User: The target is the BTB domain-containing protein from Rhodofomes roseus, and the binder is a minibinder of 71 residues.
Target sequence: MQRPHRTTEMSSQTGSHAADIEQAANPATDAPAPFNKPTADLILRSSDGVRFRVRKAILAEASPIFEDMFTLPAPRNSDNLAIGPPVVDMTEDSRTVHGLLRLCYPISETPIRTLDEASILLDAVRKYSMDGALNYLGQRLIVFADAEPLRVYALAIRYELQEEILKASAKGFLTYI
Starting binder sequence: MLTLEEIFSLFGSRWEKLSLEQRAAVIKELYSSLNIDISEEEIAALAKENKPSALKNLFLKAAERYKSSKS

A model of the two together, with the target as the first chain:
């Protein structure tokens, strides 16, 4: 491969069949399907060490930040014998990376169970400038407006969400009091 | 279709029926949820506002302070 990549961390799968077998049998270090495909061209490594095998094109379409990252020149060091997708270390934990990726991929929706989860995802999608994902997450907040209207209001203000979310929080609050 | 301000105005009288303690709790939770500081003295002053528009003004003021704090 004439395109060496910058790798902040080598995959523990360095081409050994025994290492590959242990990797497949060790879910603590590899994300489950669909982020485990061998055809991936990028690895996202979460802060807790979980590796997500992903497609650059999907991330670049969802995020101008990733698009810009992928347009950088490849390292020109030809002595690098690592044969595998580049690794990008993320500051987000595996739960957050998984949620971020489900917002990018054309797969079935995963419910957001709490506003704490939503807040973490909102921070991540804003960090990576994923405007489509941000708007989608905002719409999901409406289900919380009756139970936690002040928190929904605050999130809508903080992330500049659509007015529909603000209205839902206001209606929830007026019912709440 | 009602605006956000019109929604708040429809139910402003409910604010007037809350105790000062209940109003203070709402103000504390709102500002905490926005992650912006507010003193106990200012909370008490806001809780005492009893105008028909007080609820609307509470939410708009908190939003404005958040937006100012992030610039």
């Amino acid at each position: 491969m004439q395109r060496p990549h910058r790798t902040t961390e080598m995959s523990s799968q360095t081409g050994s069949h025994a290492a590959d077998i242990e990797q497949a049998a060790n879910p603590a270090t590899d994300a489950p399907a669909p982020f485990n495909k061998p055809t991936a061209d990028l690895i996202l490594r979460s802060s807790d060490g979980v590796r997500f095998r992903v497609r650059k094109a999907i991330l670049a379409e969802a995020s101008p930040i990733f698009e810009d990252m992928f347009t950088l020149p490849a390292p020109r060091n030809s002595d690098n014998l690592a044969i595998g997708p580049p690794v990008v270390d993320m500051t987000e934990d595996s739960r957050t990376v998984h949620g971020l990726l489900r917002l990018c991929y054309p797969i079935s929706e995963t419910p957001i169970r709490t506003l704490d989860e939503a807040s973490i995802l909102l921070d991540a999608v804003r960090k990576y400038s994923m405007d489509g994902a941000l708007n989608y997450l905002g719409q999901r907040l409406i289900v919380f407006a009756d139970a936690e209207p002040l928190r929904v209001y605050a999130l809508a203000i903080r992330y500049e969400l659509q007015e529909e979310i603000l209205k839902a929080s206001a209606k929830g609050f007026l019912t709440y009091i | 279709m009602l605006t956000l301000e019109e929604i708040f105005s429809l139910f402003g009288s409910r604010w007037e029926k809350l105790s000062l303690e209940q109003r203070a709790a709402v103000i504390k939770e709102l500002y905490s949820s926005l992650n912006i500081d507010i003193s106990e003295e200012e909370i008490a002053a806001l809780a005492k506002e009893n105008k028909p528009s007080a609820l609307k003004n509470l939410f708009l003021k908190a939003a404005e302070r958040y937006k100012s704090s992030k610039s």

Advisor: Everything said here about structure or binding is computed by a model, and none of it has been measured in an experiment.

User: Take V26I first. What does V26 do in the parent sequence, and what happens when it changes?

Advisor: V26 sits on the binder's second helix, with its side chain against the target's F173. V26I is favored by the calculation, by a plain margin, so I26 joins the parent sequence. I26 still rests on F173, while a salt bridge between the binder's K70 and the target's E160 disappears. The contact list doesn't explain the gain; perhaps isoleucine, being slightly larger, covers more of the nonpolar surface.

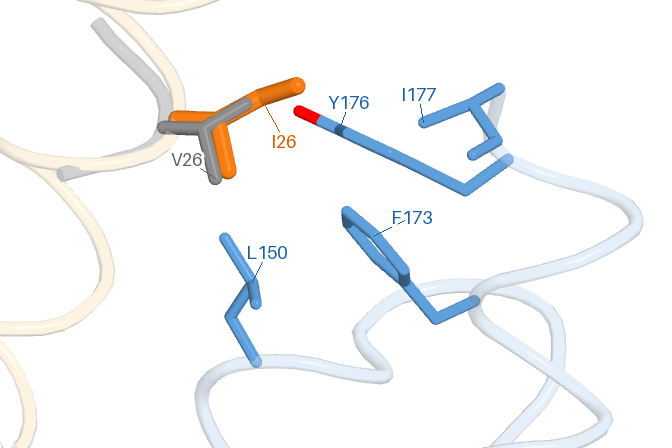
V26I, with the old side chain in gray, the new one in orange and the target's L150, F173, Y176 and I177 in blue. In every panel, a dashed line is a polar contact in that particular model; the text counts only contacts that most of the models share.

User: Next, I7K together with I26V. What were those two residues touching?

Advisor: I7, on the binder's first helix, lies against the target's K167, A170 and K171, and I26 covers F173. This variant is much less likely to bind, by the model, and the parent sequence stays as it was. The model doesn't settle on a placement for the binder, so no new contacts can be described. A likely reason is charge: K7 would bring a positive side chain towards two target lysines. The I26V reversal may also contribute, and the pair can't be separated.

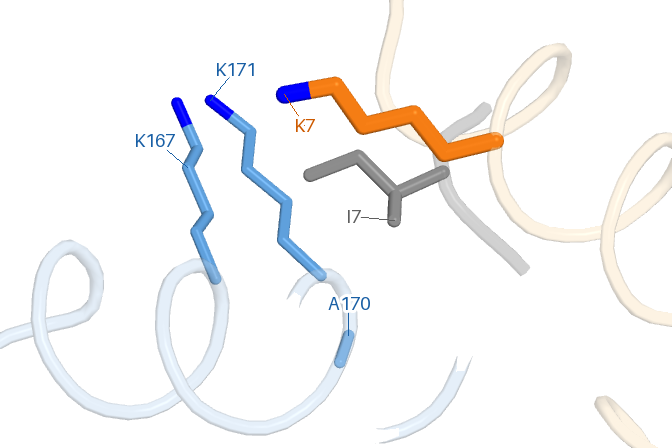
I7K, laid onto the earlier design's pose, with the target's K167, A170 and K171.

User: What about I7Y with K67R?

Advisor: I7 has the same three neighbors as before, K167, A170 and K171 on the target. K67, on the binder's fourth helix, has no steady target contact. Predicted affinity increases greatly, and both mutations are carried forward. Y7 now lies against the target's A170, K171 and L174, and R67 makes only slight contact with I157. Elsewhere, the binder's L10 reaches L174 and the backbone of S33 hydrogen-bonds to R158, while L2 loses its backbone hydrogen bond to K167 and F8 leaves A170. Tyrosine's large aromatic ring probably suits this mixed surface, though K67R was changed at the same time.

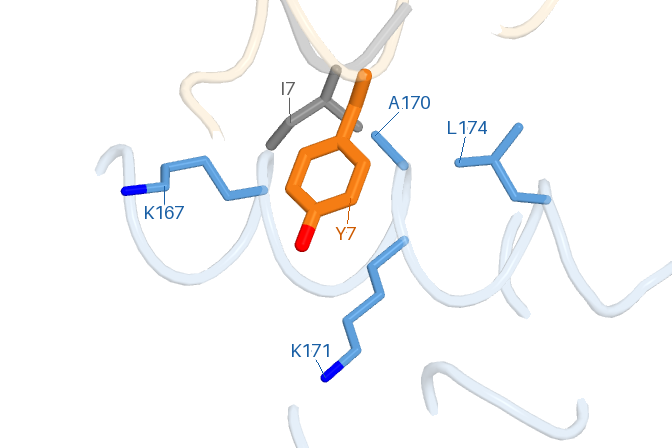
I7Y, with the target's K167, A170, K171 and L174.

User: Now M1S and N35H, both in loops of the binder. What does each old residue contribute?

Advisor: Not much: M1 lightly touches the target's K167 and K171, and N35 lightly touches R158. The variant is favored by the calculation, again by a plain margin, and S1 and H35 enter the parent sequence. S1 keeps only a light touch on K167, whereas H35 now rests firmly against R158. Histidine's larger, ring-shaped side chain may offer R158 more surface than asparagine did, but the two mutations weren't tested apart.

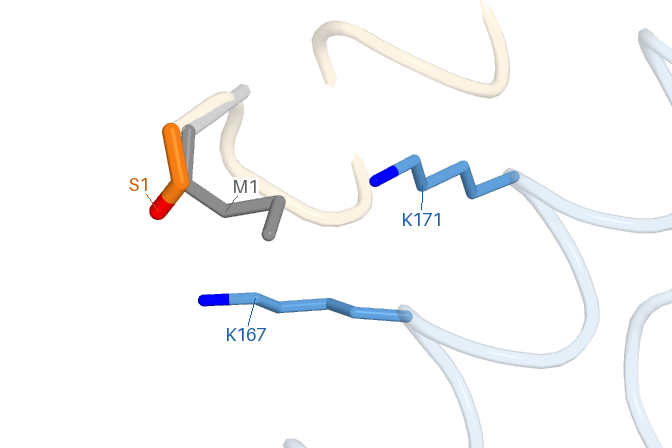
M1S, with the target's K167 and K171.

User: Then L20V with F59P. Where do these sit?

Advisor: L20 is on the second helix and has no steady target contact. F59, on the fourth, is much busier: its ring meets the target's L150, Y153 and F173, and its backbone hydrogen-bonds to Y153. With both changed, predicted affinity decreases, and the parent sequence is kept. V20 still touches nothing steadily. P59 meets Y153 and I157, but its contacts with L150 and F173 and the hydrogen bond are gone. F8 and L18 gain target contacts while F11, I26 and H35 each lose one. Proline has no aromatic ring to fill the space F59 occupied, which may be the main cost.

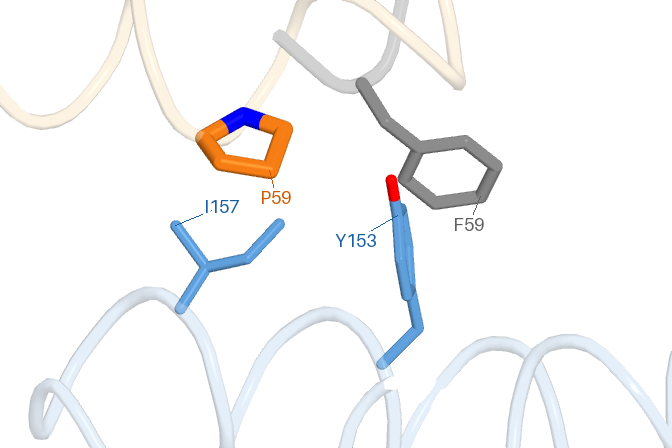
F59P, with the old binder laid onto the new pose and the target's Y153 and I157.

User: How does F59P fare alongside L60D instead?

Advisor: F59 has the contacts just described, and its neighbor L60 only grazes the target's Y153. The pair is strongly disfavored by the calculation, so neither mutation is kept. P59 is left with I157 alone, and D60 has no steady contact. The binder's F11, H35 and A63 each lose a target contact, although F8 and L34 gain one and the backbone of L55 now hydrogen-bonds to Y153. The missing ring at 59 again looks costly; a charged residue at 60 may add to it.

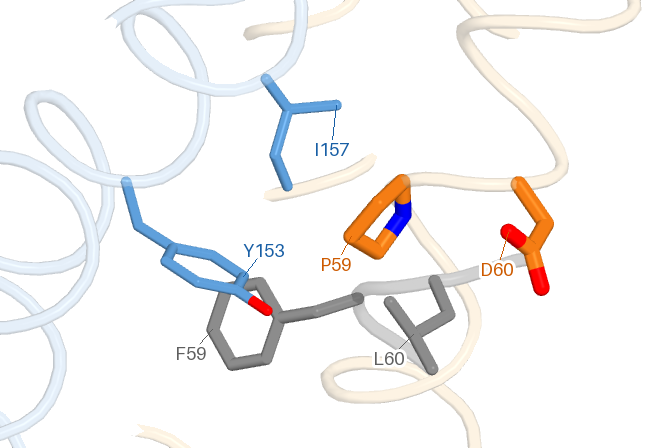
F59P and L60D, with the old binder laid onto the new pose and the target's Y153 and I157.

User: Back at the parent sequence, what about S1E with F11D?

Advisor: S1 lightly touches the target's K167. F11, on the first helix, lies against A170, F173 and L174. This variant is less likely to bind, by the model, and is not carried forward. E1 does form a salt bridge with K167, and F8 picks up A170, but D11 retains only L174. A small charged side chain is probably a poor replacement for a large nonpolar one here, and the new salt bridge doesn't make up the difference.

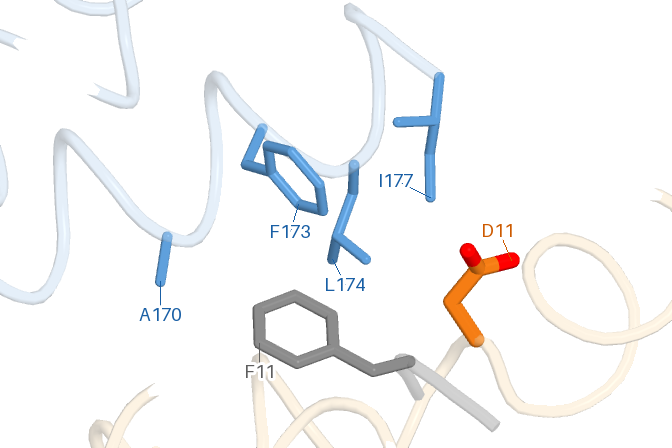
F11D, with the target's A170, F173, L174 and I177.

User: And L10E with L20V?

Advisor: L10, on the first helix, rests against the target's L174, and L20 has no steady contact. Predicted affinity stays about the same, so the parent sequence is unchanged. E10 still lies against L174 and V20 still touches nothing steadily. Position 10 may be exposed enough to accept a charge, which would fit the unchanged contact.

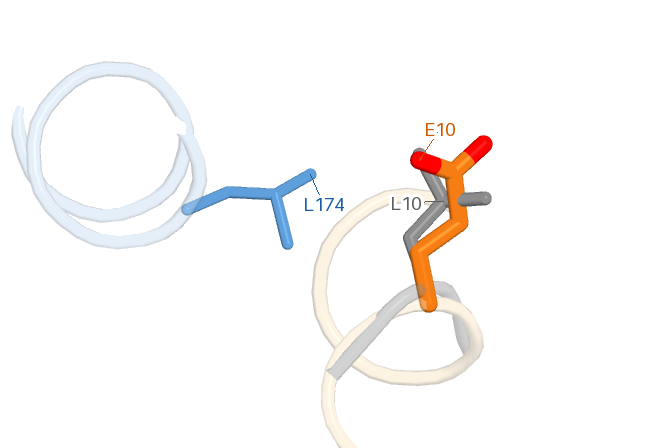
L10E, with the target's L174.

User: Next come L2K and L34T. What is at stake there?

Advisor: L2, in a loop, only brushes the target's K167. L34, near the end of the second helix, covers A154 and I157. The calculation disfavors this pair by a large margin, and the parent sequence stands. The whole pose shifts: the backbone of K2 hydrogen-bonds to K167, T34 lies against R151 instead of its old partners, R14 loses its hydrogen bond to the backbone of L174, and both I26 and E29 lose L150. Threonine is smaller and more polar than leucine, so it may cover that nonpolar patch poorly, though L2K could also play a part.

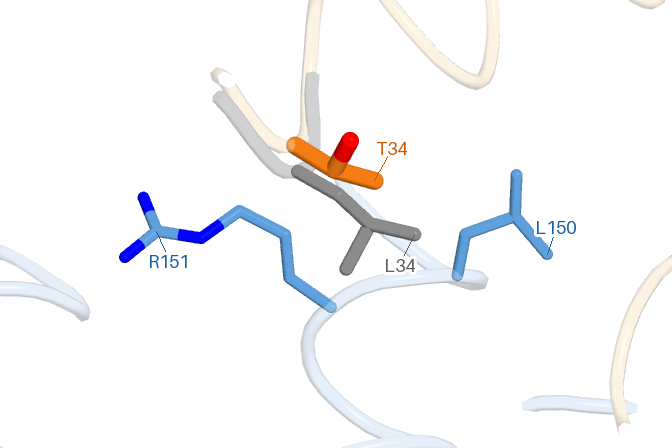
L34T, with the old binder laid onto the new pose and the target's L150 and R151.

User: Suppose position 34 stays nonpolar: Y7L with L34V?

Advisor: Y7 meets the target's A170, K171 and L174, while L34 covers A154 and I157. By the model, this variant is far less likely to bind, and neither change is adopted. L7 touches all of Y7's partners plus K167, yet V34 ends up against L150 and the pose shifts again. Counting neighbors at position 7 would therefore mislead. Both new side chains are smaller than the old ones, which may leave the interface less well filled.

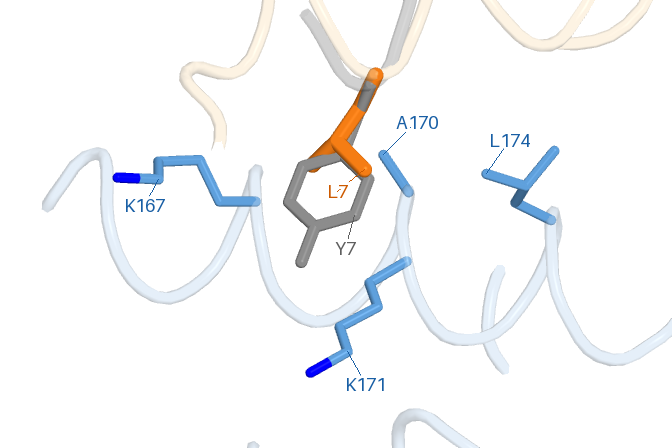
Y7L, with the target's K167, A170, K171 and L174.

User: What about F11Y with L55Q?

Advisor: F11 touches the target's A170, F173 and L174, and L55, on the fourth helix, touches F173. Predicted affinity drops sharply, leaving the parent sequence in place. Y11 keeps only L174, Q55 stays against F173, and L10 loses L174, while F8 and L18 gain contacts. Both mutations add polarity to a largely nonpolar area, a plausible cause, but the result doesn't say which matters more.

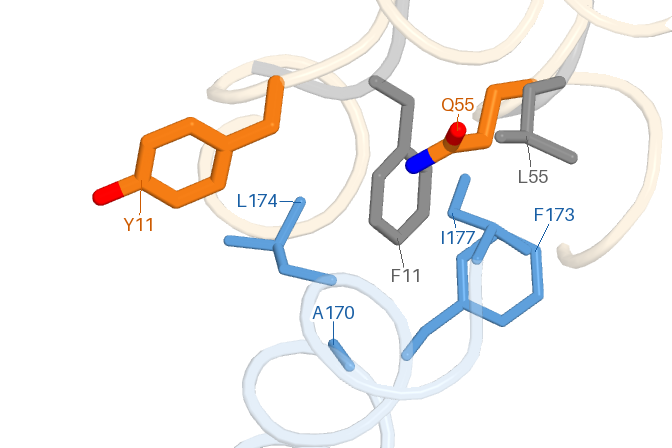
F11Y and L55Q, with the target's A170, F173, L174 and I177.

User: Now Y7Q and R14S, both on the first helix?

Advisor: Y7 lies against A170, K171 and L174 of the target. R14 hydrogen-bonds through its side chain to the backbone of L174 and also rests on L174 and I177. The pair is heavily disfavored by the calculation and is dropped. Q7 has only light contact with K167, A170 and K171, and S14 touches I177 without the hydrogen bond. L10 and F11 also lose contacts, though F8 gains A170. Glutamine lacks tyrosine's ring and serine is much shorter than arginine, so either change could weaken this side.

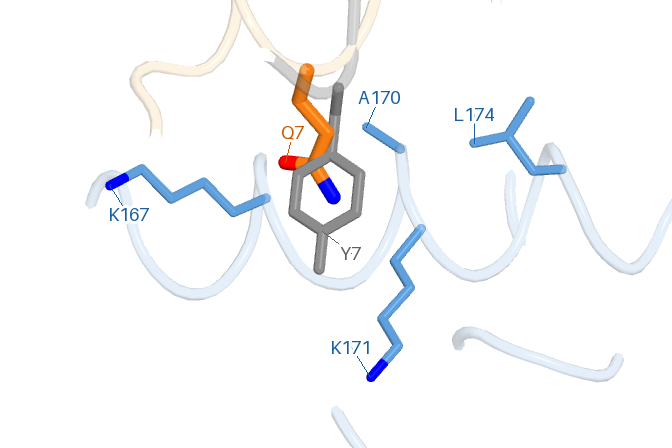
Y7Q, with the target's K167, A170, K171 and L174.

User: I26V with F59P?

Advisor: In the parent sequence, I26 covers the target's L150 and F173, and F59 has its contacts with L150, Y153 and F173 plus the backbone hydrogen bond to Y153. This variant is much less likely to bind, by the model, so I26 and F59 remain. V26 keeps F173 but loses L150. P59 keeps Y153, including the hydrogen bond, but not L150 or F173. Less nonpolar surface at both positions is the likely reason.

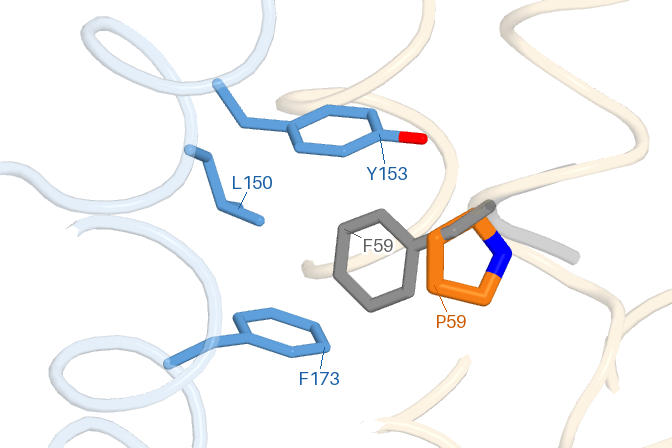
F59P, with the target's L150, Y153 and F173.

User: And F59P on its own?

Advisor: The same F59 contacts are at stake, with nothing else changed. Predicted affinity falls by a large margin, and the parent sequence holds. P59 touches only I157. F8 gains Y153 and F173 and the backbone of L55 hydrogen-bonds to Y153, but F11 loses A170, R14 its hydrogen bond to L174's backbone, and I26 its contact with F173. Here the loss belongs to F59P alone, probably because proline can't replace the aromatic ring.

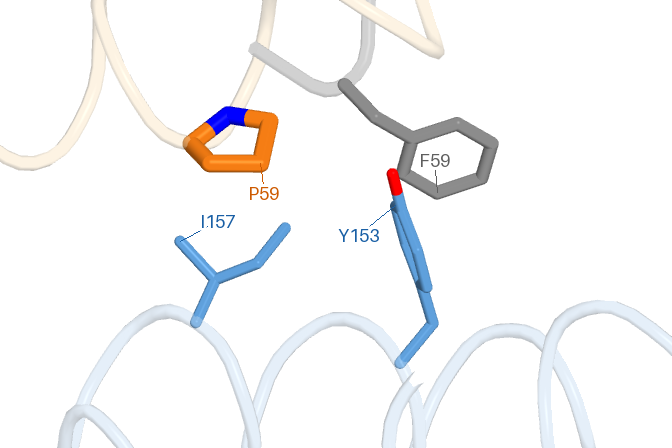
F59P alone, with the old binder laid onto the new pose and the target's Y153 and I157.

User: Then a gentler pair, Y7F with F59L?

Advisor: Y7 touches the target's A170, K171 and L174, and F59 is placed as before. The calculation disfavors the pair, though not by a large margin, and it isn't carried forward. F7 keeps all three contacts. L59 keeps Y153, its hydrogen bond and F173, but loses L150. Leucine's lack of a ring may explain part of this; the contacts show no cost from Y7F, but can't rule one out.

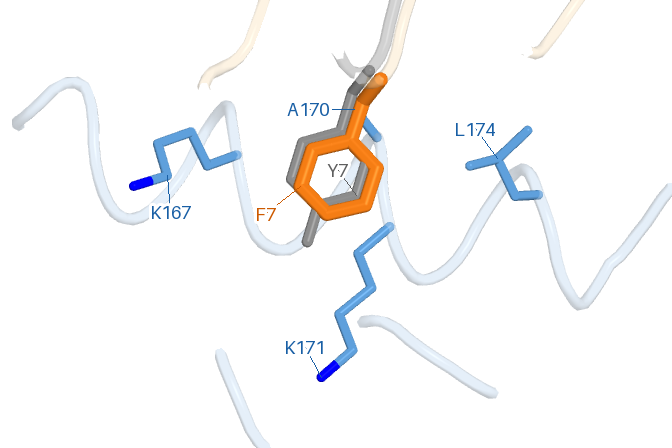
Y7F, with the target's K167, A170, K171 and L174.

User: What about L4E with Y66P?

Advisor: L4, on the first helix, rests against the target's L166 and K167. Y66, on the fourth, lies against I157 and R158. Predicted affinity decreases greatly, and the parent sequence remains. The model finds no dependable placement for this variant, so its contacts can't be read. Glutamate's charge suits L166 poorly and proline tends to disrupt helices; either could be responsible.

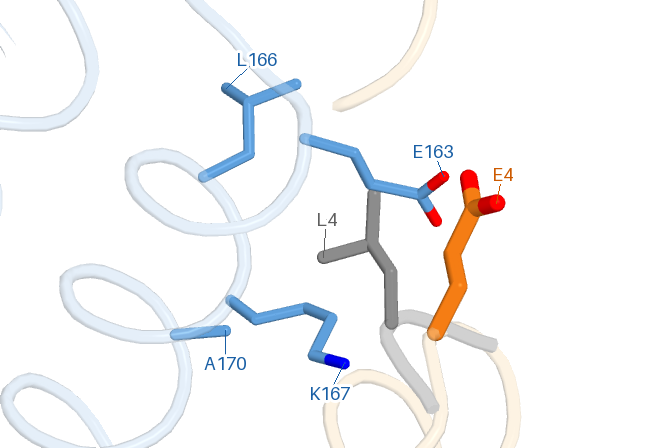
L4E, laid onto the earlier design's pose, with the target's E163, L166, K167 and A170.

User: Which sequence comes out best, and how does it differ from the start?

Advisor: It is the parent sequence carrying M1S, I7Y, V26I, N35H and K67R. The calculation strongly favors it over the start, with a confidently modelled interface.
Final binder sequence: SLTLEEYFSLFGSRWEKLSLEQRAAIIKELYSSLHIDISEEEIAALAKENKPSALKNLFLKAAERYRSSKS

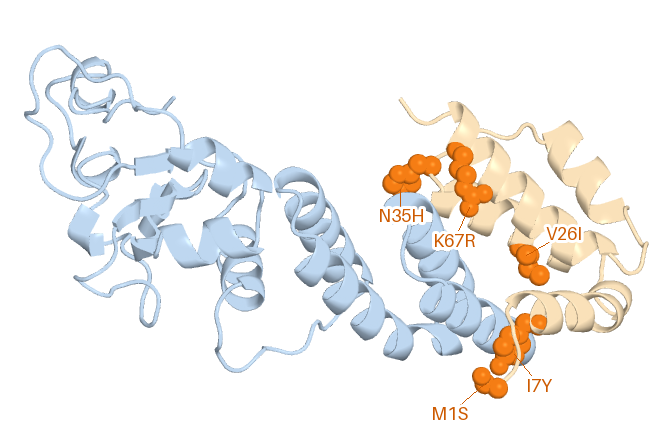
The whole final complex, with the target in pale blue, the binder in pale orange and the side chains that differ from the start as orange spheres.

User: So what does this target want from a binder?

Advisor: The predictions favor a largely nonpolar interface with a few polar contacts at its edges. The clearest lesson is at position 59, where a large aromatic residue is preferred beside the target's L150, Y153 and F173: proline fails there even alone, and leucine appears in a weaker pair. Position 7 seems to want tyrosine near A170, K171 and L174; lysine, leucine and glutamine all sit in much weaker variants and phenylalanine in a weaker one, though always with a partner mutation. Phenylalanine at 11, against A170, F173 and L174, looks better than aspartate or tyrosine, with the same caution.

On the second helix, isoleucine at 26 is favored over valine, and leucine at 34 seems to suit A154 and I157 better than threonine or valine. Keeping L4, R14, L55 and Y66 is sensible, but their changes were only tested in pairs. H35 against R158 is promising, not proven separately. Position 10 appears tolerant, since glutamate there changes little. What to avoid, by these predictions, is proline at 59, and probably charged or undersized side chains where the target's nonpolar residues need covering.